Client: The target is a response regulator transcription factor from Frankiaceae, possibly just one domain of it. The site mixes greasy leucine, valine and methionine side chains with polar groups and loop backbone. How does a nanobody cover the grease without leaving those polar groups unsatisfied?

The target sequence is: MLRGLLAEETKTVGRLTLTPRELEVLAQVSLGLSNVETARRLTVSPETVKAYLRSIMRKLGVRNRTAAVHAARQMGMLP

The starting nanobody is: QVQLVESGGGLVQSGDSLRLSCTASGRSIRGFILGWYRQAPGKRRELVADIAVGGLTKYADSVKGRFTISRDNTKDTVYLQMNSLKPEDTAVYYCNAVHILTGKEYWGKGTQVTVSS

Predicted starting complex, target first:
Amino acid sequence: MLRGLLAEETKTVGRLTLTPRELEVLAQVSLGLSNVETARRLTVSPETVKAYLRSIMRKLGVRNRTAAVHAARQMGMLP
Amino acid sequence: QVQLVESGGGLVQSGDSLRLSCTASGRSIRGFILGWYRQAPGKRRELVADIAVGGLTKYADSVKGRFTISRDNTKDTVYLQMNSLKPEDTAVYYCNAVHILTGKEYWGKGTQVTVSS
């Protein structure tokens, strides 16, 4: 089966899943880092961190960052 | 390596209710976005409802107010409560699961729902 057909379905599904960069942001937030501290570690702006957090919360279906961290821990996503 | 098994379909009258269940085996559903899709003869498969890892739900406009999706992570089961059924709800209903990290997608074999007028 050609990967191209799976890639189109994966693109649709990928819209719903966490990206590697979003996982990096979530990991820093789970350690208690602020948006500014997270931005510094990942070499992005605090506004970029905020945008990642909004995307993470939407994808996880939670309303705040504490709930996002909780959901991630419940799934075994964080060390 | 996830199996999804739907149950609860059948033949009902317009206005009746049905509850569909979909039980997963192989892995916990906790990391999955879960959904119900349906396909009527001659039509494309369409999303009916989905429920995020964190519990937020989304519905097709045609079923809002009548259908409710829920999940029980302790039983590895997703439900679709279908109230006020109409003949246009007649379709094969498929359970769907997508892992939030890997994007791996799994489908059940489907359960027939037929609503007579």

Consultant: Substitutions in the nanobody let us explore that. Every structure here is modeled, so read each binding effect as a prediction and not a measurement. Numbering runs sequentially along each chain, without an antibody scheme, and each mutant is compared with the parent, the best design so far.

Client: R30 in CDR1 grazes target Q74 and M75, and G103 in CDR3 grazes target V13 and T17. Can R30W with G103N be regarded as beneficial?

Consultant: No, the pair is predicted to be detrimental. The mutant has no reliable pose, so contacts cannot explain why.

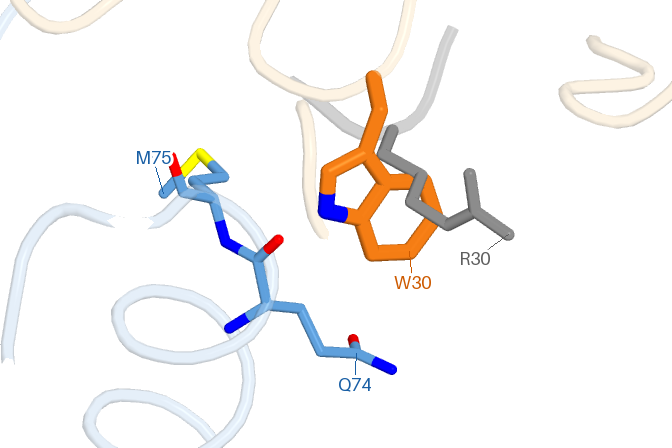
R30W near target Q74 and M75, with the old side chain gray, the new one orange and target residues blue. Dashes in these pictures mark polar contacts in a single prediction; the text follows the consensus of the predictions, so the two can differ.

Client: G54 in CDR2 and I100 in CDR3 form backbone hydrogen bonds with target L60 and L18, respectively. I100 also packs against target L18, L60 and M75. Would you expect G54A with I100L to loosen the hold?

Consultant: Yes, it is predicted to loosen, with no dependable pose. Even modest changes of shape may disturb these close backbone approaches.

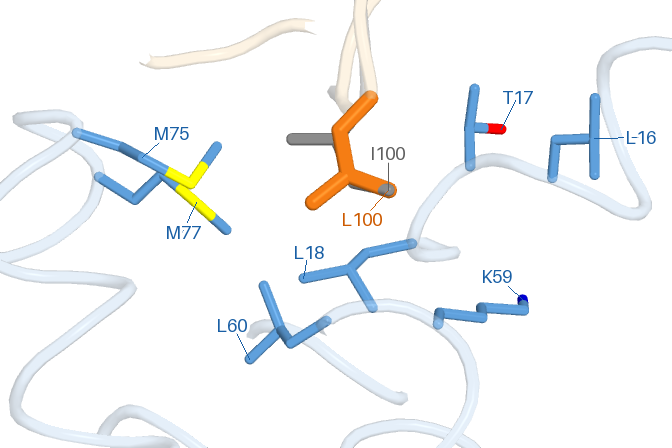
I100L amid target L18, K59, L60 and M75.

Client: G55 in CDR2 brushes target L60 and G61, while L101 in CDR3 rests on target L18, L23 and M77. Is the G55V, L101K mutant stronger or weaker?

Consultant: Weaker, by prediction, and its placement is uncertain. A charge among greasy residues could be costly, but so could restricting the glycine's backbone.

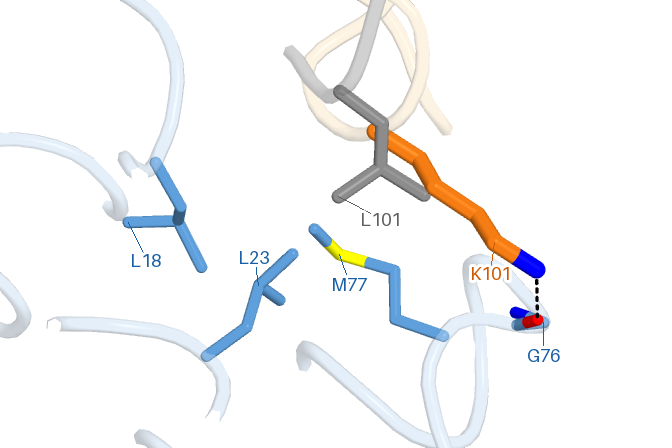
L101K beside target L18, L23 and M77.

Client: In CDR2, V53 contacts target L60 and M75, and L56 contacts target G61. Do V53L and L56F help engagement?

Consultant: No, they are predicted to hurt. No trustworthy pose emerges, so crowding by the larger side chains is only a guess.

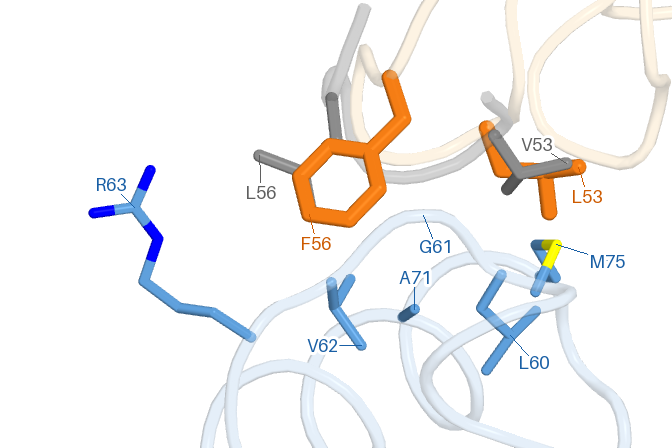
V53L and L56F near target L60, G61 and M75.

Client: D50 in CDR2 has no steady target contact. Should D50Y loosen the hold?

Consultant: No, the modeled hold tightens, and this becomes the parent. The pose shifts and Y50 packs on target V13 and L16. Binder I33 gains target V13, and framework Y37 gains target T10. An aromatic ring probably suits this greasy patch better than a carboxylate.

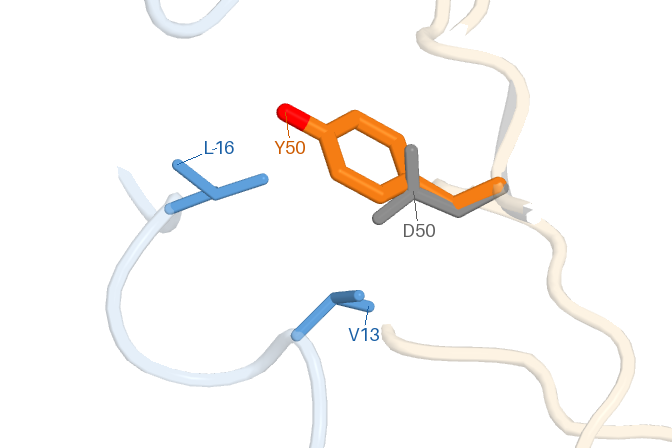
D50Y by target V13 and L16, with the old binder laid onto the new pose.

Client: A52 in CDR2 only skims target K59, L60 and G61. Is A52T stronger or weaker than the parent?

Consultant: Stronger in the prediction, so we keep it. T52 hydrogen bonds to the target L60 backbone, and binder R44 gains a salt bridge with target E9. The small hydroxyl-bearing side chain seems to satisfy a backbone group that alanine's methyl cannot.

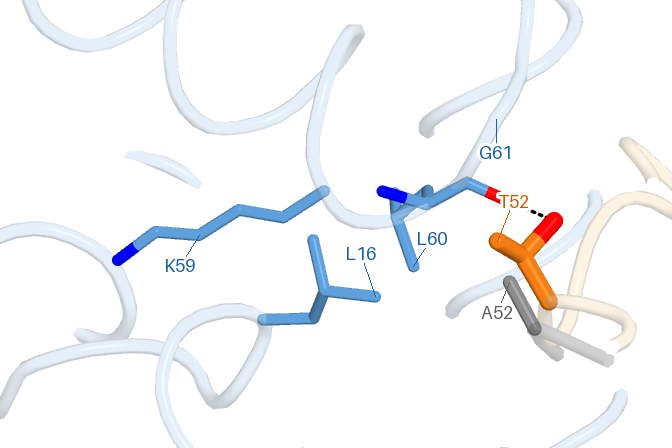
A52T beside target K59, L60 and G61.

Client: R30 now leans on target Q74, and L56 on target G61. Is R30Y with L56R beneficial?

Consultant: Yes, it is predicted to be, and both carry forward. Y30 covers target Q74 and M75, R56 still meets G61, and binder I100 gains target K59. The ring may cover the methionine well, though neither substitution is isolated.

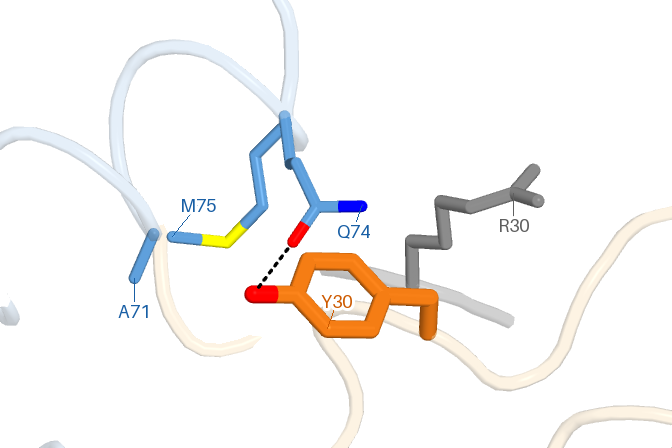
R30Y near target A71, Q74 and M75.

Client: I33 in CDR1 packs against target V13 and L16. Would I33G loosen the hold?

Consultant: Yes, the predicted loss is large, and no reliable pose remains. Removing the side chain presumably leaves a gap over that hydrophobic patch.

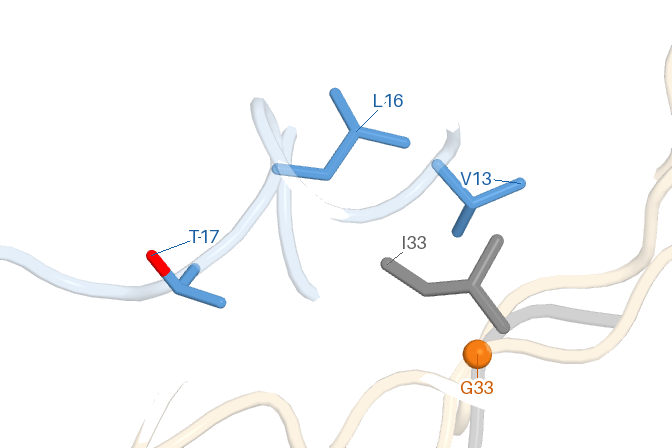
I33G next to target V13, L16 and T17.

Client: G31 in CDR1 grazes target M75, and H99 in CDR3 grazes target T17 and M75. Is the G31D, H99R mutant stronger or weaker?

Consultant: Far weaker, as modeled. D31 presses on target M75, and R99 only brushes T17. Binder Y30 gains a hydrogen bond to the target Q74 backbone, but I100 loses target K59. A carboxylate against methionine may be unfavorable, though the arginine could share the blame.

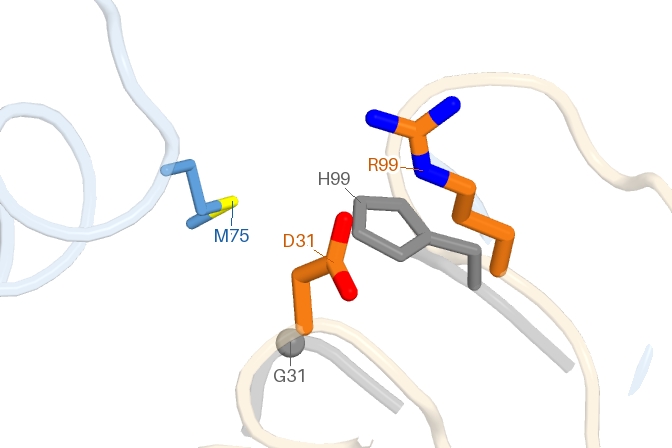
G31D and H99R around target M75.

Client: V98 in CDR3 sits against target V13. Does V98N benefit engagement?

Consultant: No, it is predicted to be inconsequential, so the parent stays. N98 still packs on target V13, and binder I33 gains target T17. The position apparently tolerates a small polar side chain.

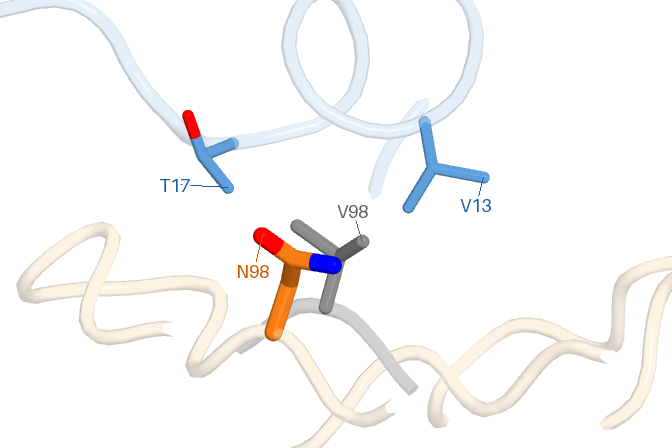
V98N beside target V13 and T17.

Client: Binder K58 in CDR2 has no steady contact, and H99 still skims target T17 and M75. Would you expect K58N with H99Y to loosen the hold?

Consultant: No, it is predicted to tighten, and both stay. Y99 hydrogen bonds to the target M75 backbone, while N58 makes no lasting contact. The tyrosine's reach is a plausible reason, but this pair cannot settle the credit.

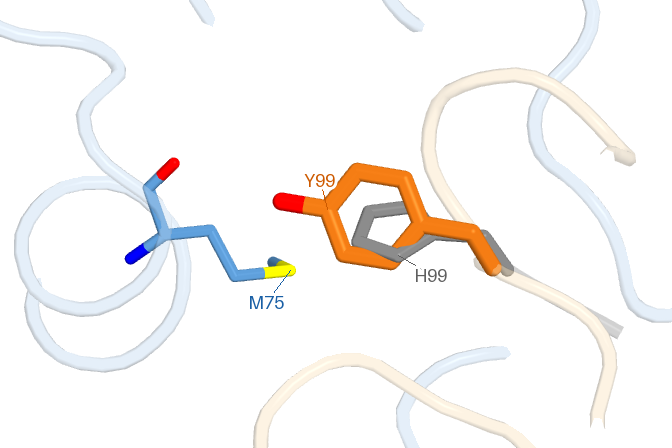
H99Y near target M75.

Client: G54 retains its backbone bond to target L60, and L101 lies on target L23, M75 and M77. Is the G54I, L101I mutant stronger or weaker?

Consultant: It is predicted to be much weaker, with no credible pose. Branching close to the backbone might upset either loop.

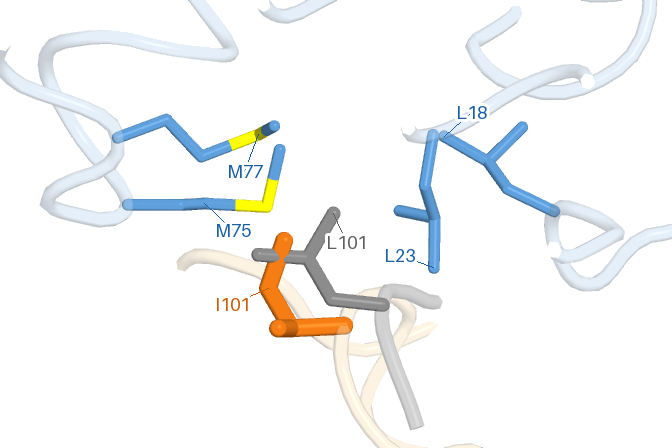
L101I by target L18, L23, M75 and M77, with the mutant laid onto the parent's pose.

Client: I33 touches target L16, and G54 bonds to target L60. Can I33H with G54Q be considered beneficial?

Consultant: No, it is computed to be severely detrimental, and the pose is unresolved. Polarity on the greasy patch or loss of glycine's compactness could each account for that.

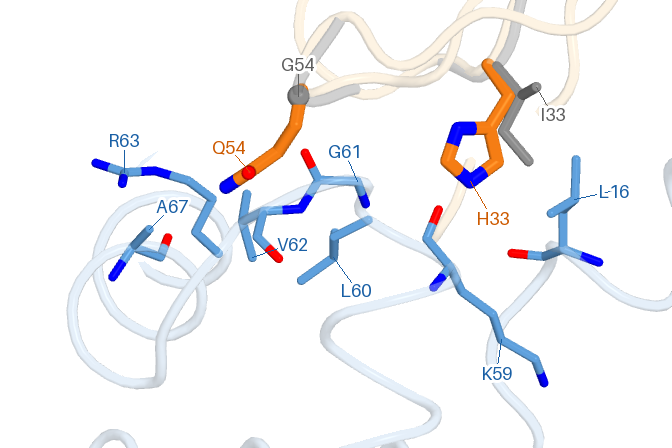
I33H and G54Q near target L16, L60 and G61, with the mutant laid onto the parent's pose.

Client: Y30 covers target Q74 and M75. Should Y30W loosen the hold?

Consultant: Yes, greatly, according to the prediction. W30 keeps target Q74 but loses M75, and binder I100 loses target K59. The larger ring seems to fit this spot poorly.

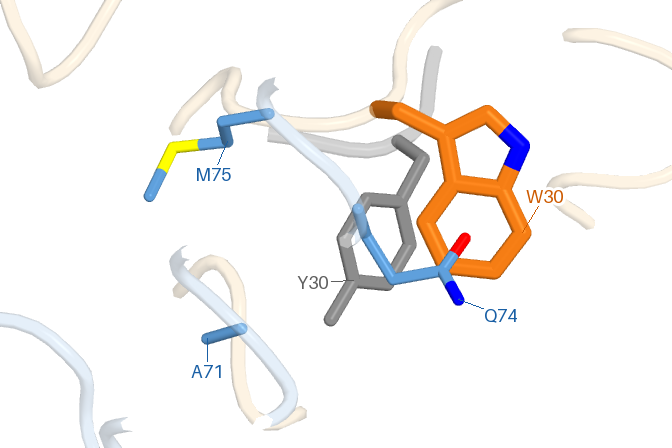
Y30W beside target A71, Q74 and M75.

Client: Y99 hydrogen bonds to the target M75 backbone. Is Y99F stronger or weaker?

Consultant: Weaker, in the model. F99 loses that bond and merely grazes target T17. Since only the hydroxyl is removed, it probably supplies part of tyrosine's value here.

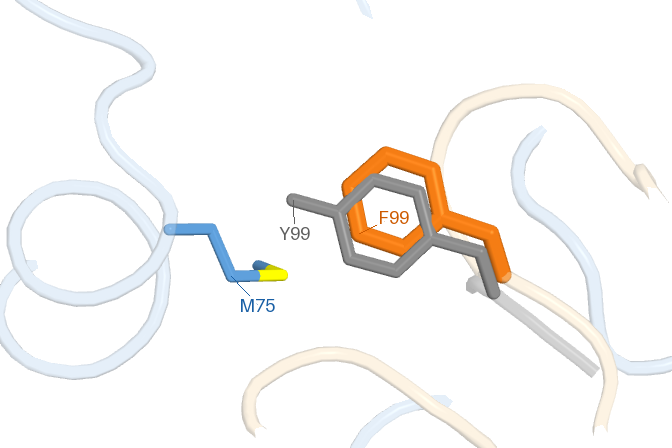
Y99F near target M75.

Client: V98 contacts target V13, while E105 in CDR3 now has no steady contact. Is V98N with E105T beneficial?

Consultant: Yes, by prediction, and this becomes the parent. N98 keeps target V13 and hydrogen bonds to T17, while T105 has no steady partner. Binder Y30 gains target A71, Y37 meets target T10, and R45 forms a salt bridge with target E9.

E105 lies near target E9 in the starting design, so removing its charge may ease repulsion. V98N alone is neutral, but on an earlier parent, so the credit remains uncertain.

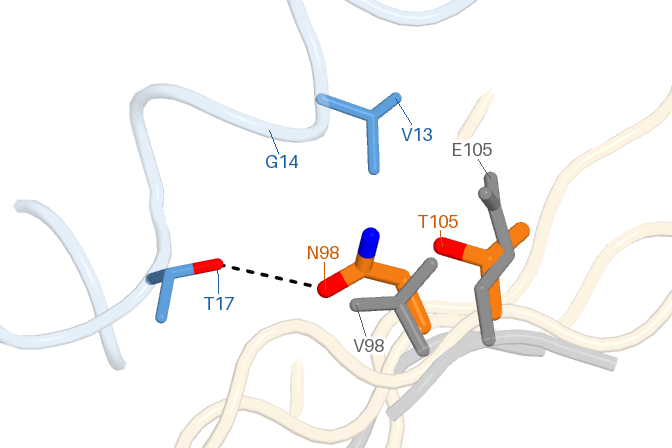
V98N and E105T with target V13, G14 and T17.

Client: G31 makes only glancing contact with target M75. Would G31Y loosen the hold?

Consultant: Yes, the expected loss is large. Y31 packs on target A71, Q74 and M75 and hydrogen bonds to Q74, while binder I33 gains target T17. However, Y30 loses A71, Q74 and M75. The new ring appears to displace its neighbor from the same surface.

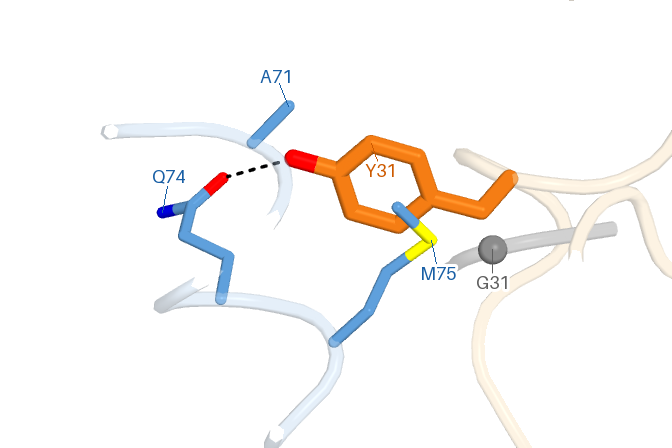
G31Y against target A71, Q74 and M75.

Client: I33 rests on target V13 and L16, and L101 on target L23, M75 and M77. Is the I33L, L101Q mutant stronger or weaker?

Consultant: Far weaker, as predicted. L33 keeps both partners, while Q101 packs on target L23 and M77 and bonds to the M75 backbone. Binder Y37 gains target E9, and I100 trades target K59 for T17 and L18, but framework L47 loses target T12 and V13. Either the amide in a greasy spot or the reshaped side chain at 33 may unsettle the fit.

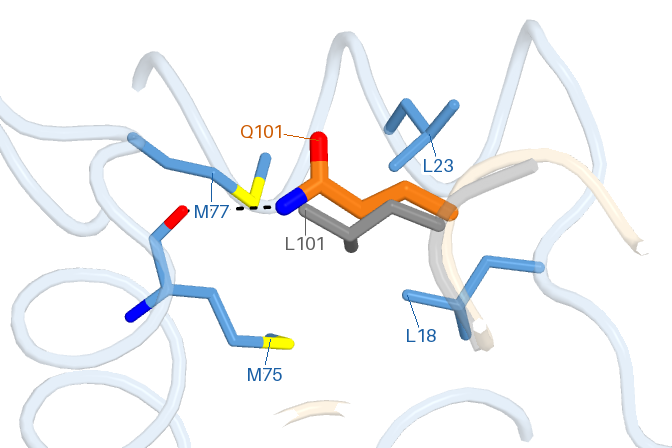
L101Q among target L18, L23, M75 and M77.

Client: G54 bonds to the target L60 backbone. I100 bonds to the target L18 backbone and packs on K59, L60 and M75. Does G54W with I100L benefit engagement?

Consultant: No, it is predicted to be highly detrimental. W54 lies on target K59, L60 and G61 without the backbone bond, and L100 keeps its bond but loses K59. Binder T52 and V53 both lose target L60, and Y30 loses target A71. The bulky ring may pry CDR2 away, though I100L could contribute.

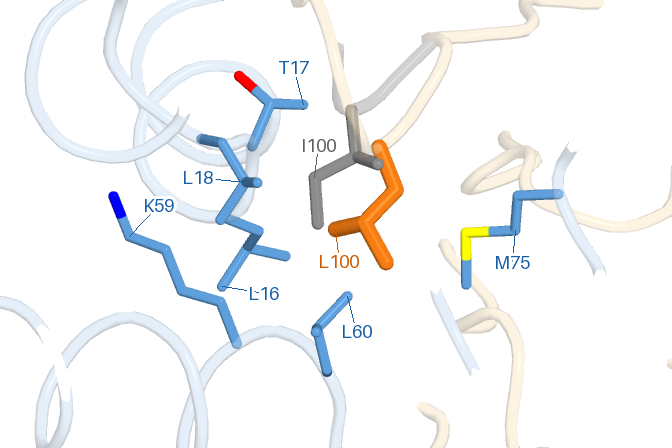
I100L amid target L18, K59, L60 and M75.

Client: Which design comes out best overall?

Consultant: The one carrying R30Y, D50Y, A52T, L56R, K58N, V98N, H99Y and E105T. It is predicted to bind far better than the start, with a confidently modeled interface.

Its sequence is: QVQLVESGGGLVQSGDSLRLSCTASGRSIYGFILGWYRQAPGKRRELVAYITVGGRTNYADSVKGRFTISRDNTKDTVYLQMNSLKPEDTAVYYCNANYILTGKTYWGKGTQVTVSS

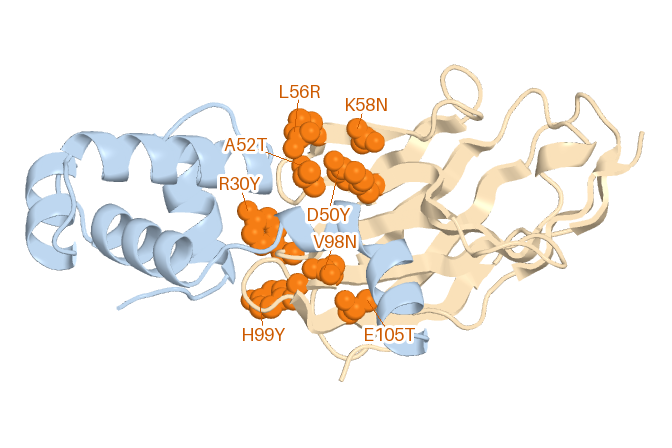
The final complex, with the target pale blue, the binder pale orange and side chains that differ from the start as orange spheres.

Client: So what does this target want from a binder?

Consultant: The predictions favor well-fitted hydrophobic cover. Binder I33 and Y50 cover target V13 and L16, and Y30 covers target A71, Q74 and M75. I100 meets target K59, L60 and M75, and L101 meets target L23, M75 and M77. Framework Y37, L47 and W107 extend the packing along target T10, T12 and V13.

They also favor precisely placed polar partners: binder T52 and G54 for the target L60 backbone, I100's backbone for target L18, R56 for the target R58 backbone, N98 for target T17 and R45 for target E9. Tyrosine beats phenylalanine at 99, although its hydrogen bond is not among the final model's steady contacts.

They argue against tryptophan at 30, bulk at 31, glycine at 33 and an acid at 50. Keep G54, I100 and L101 too, though the evidence there comes only from paired substitutions. Above all, avoid new contacts that displace established ones.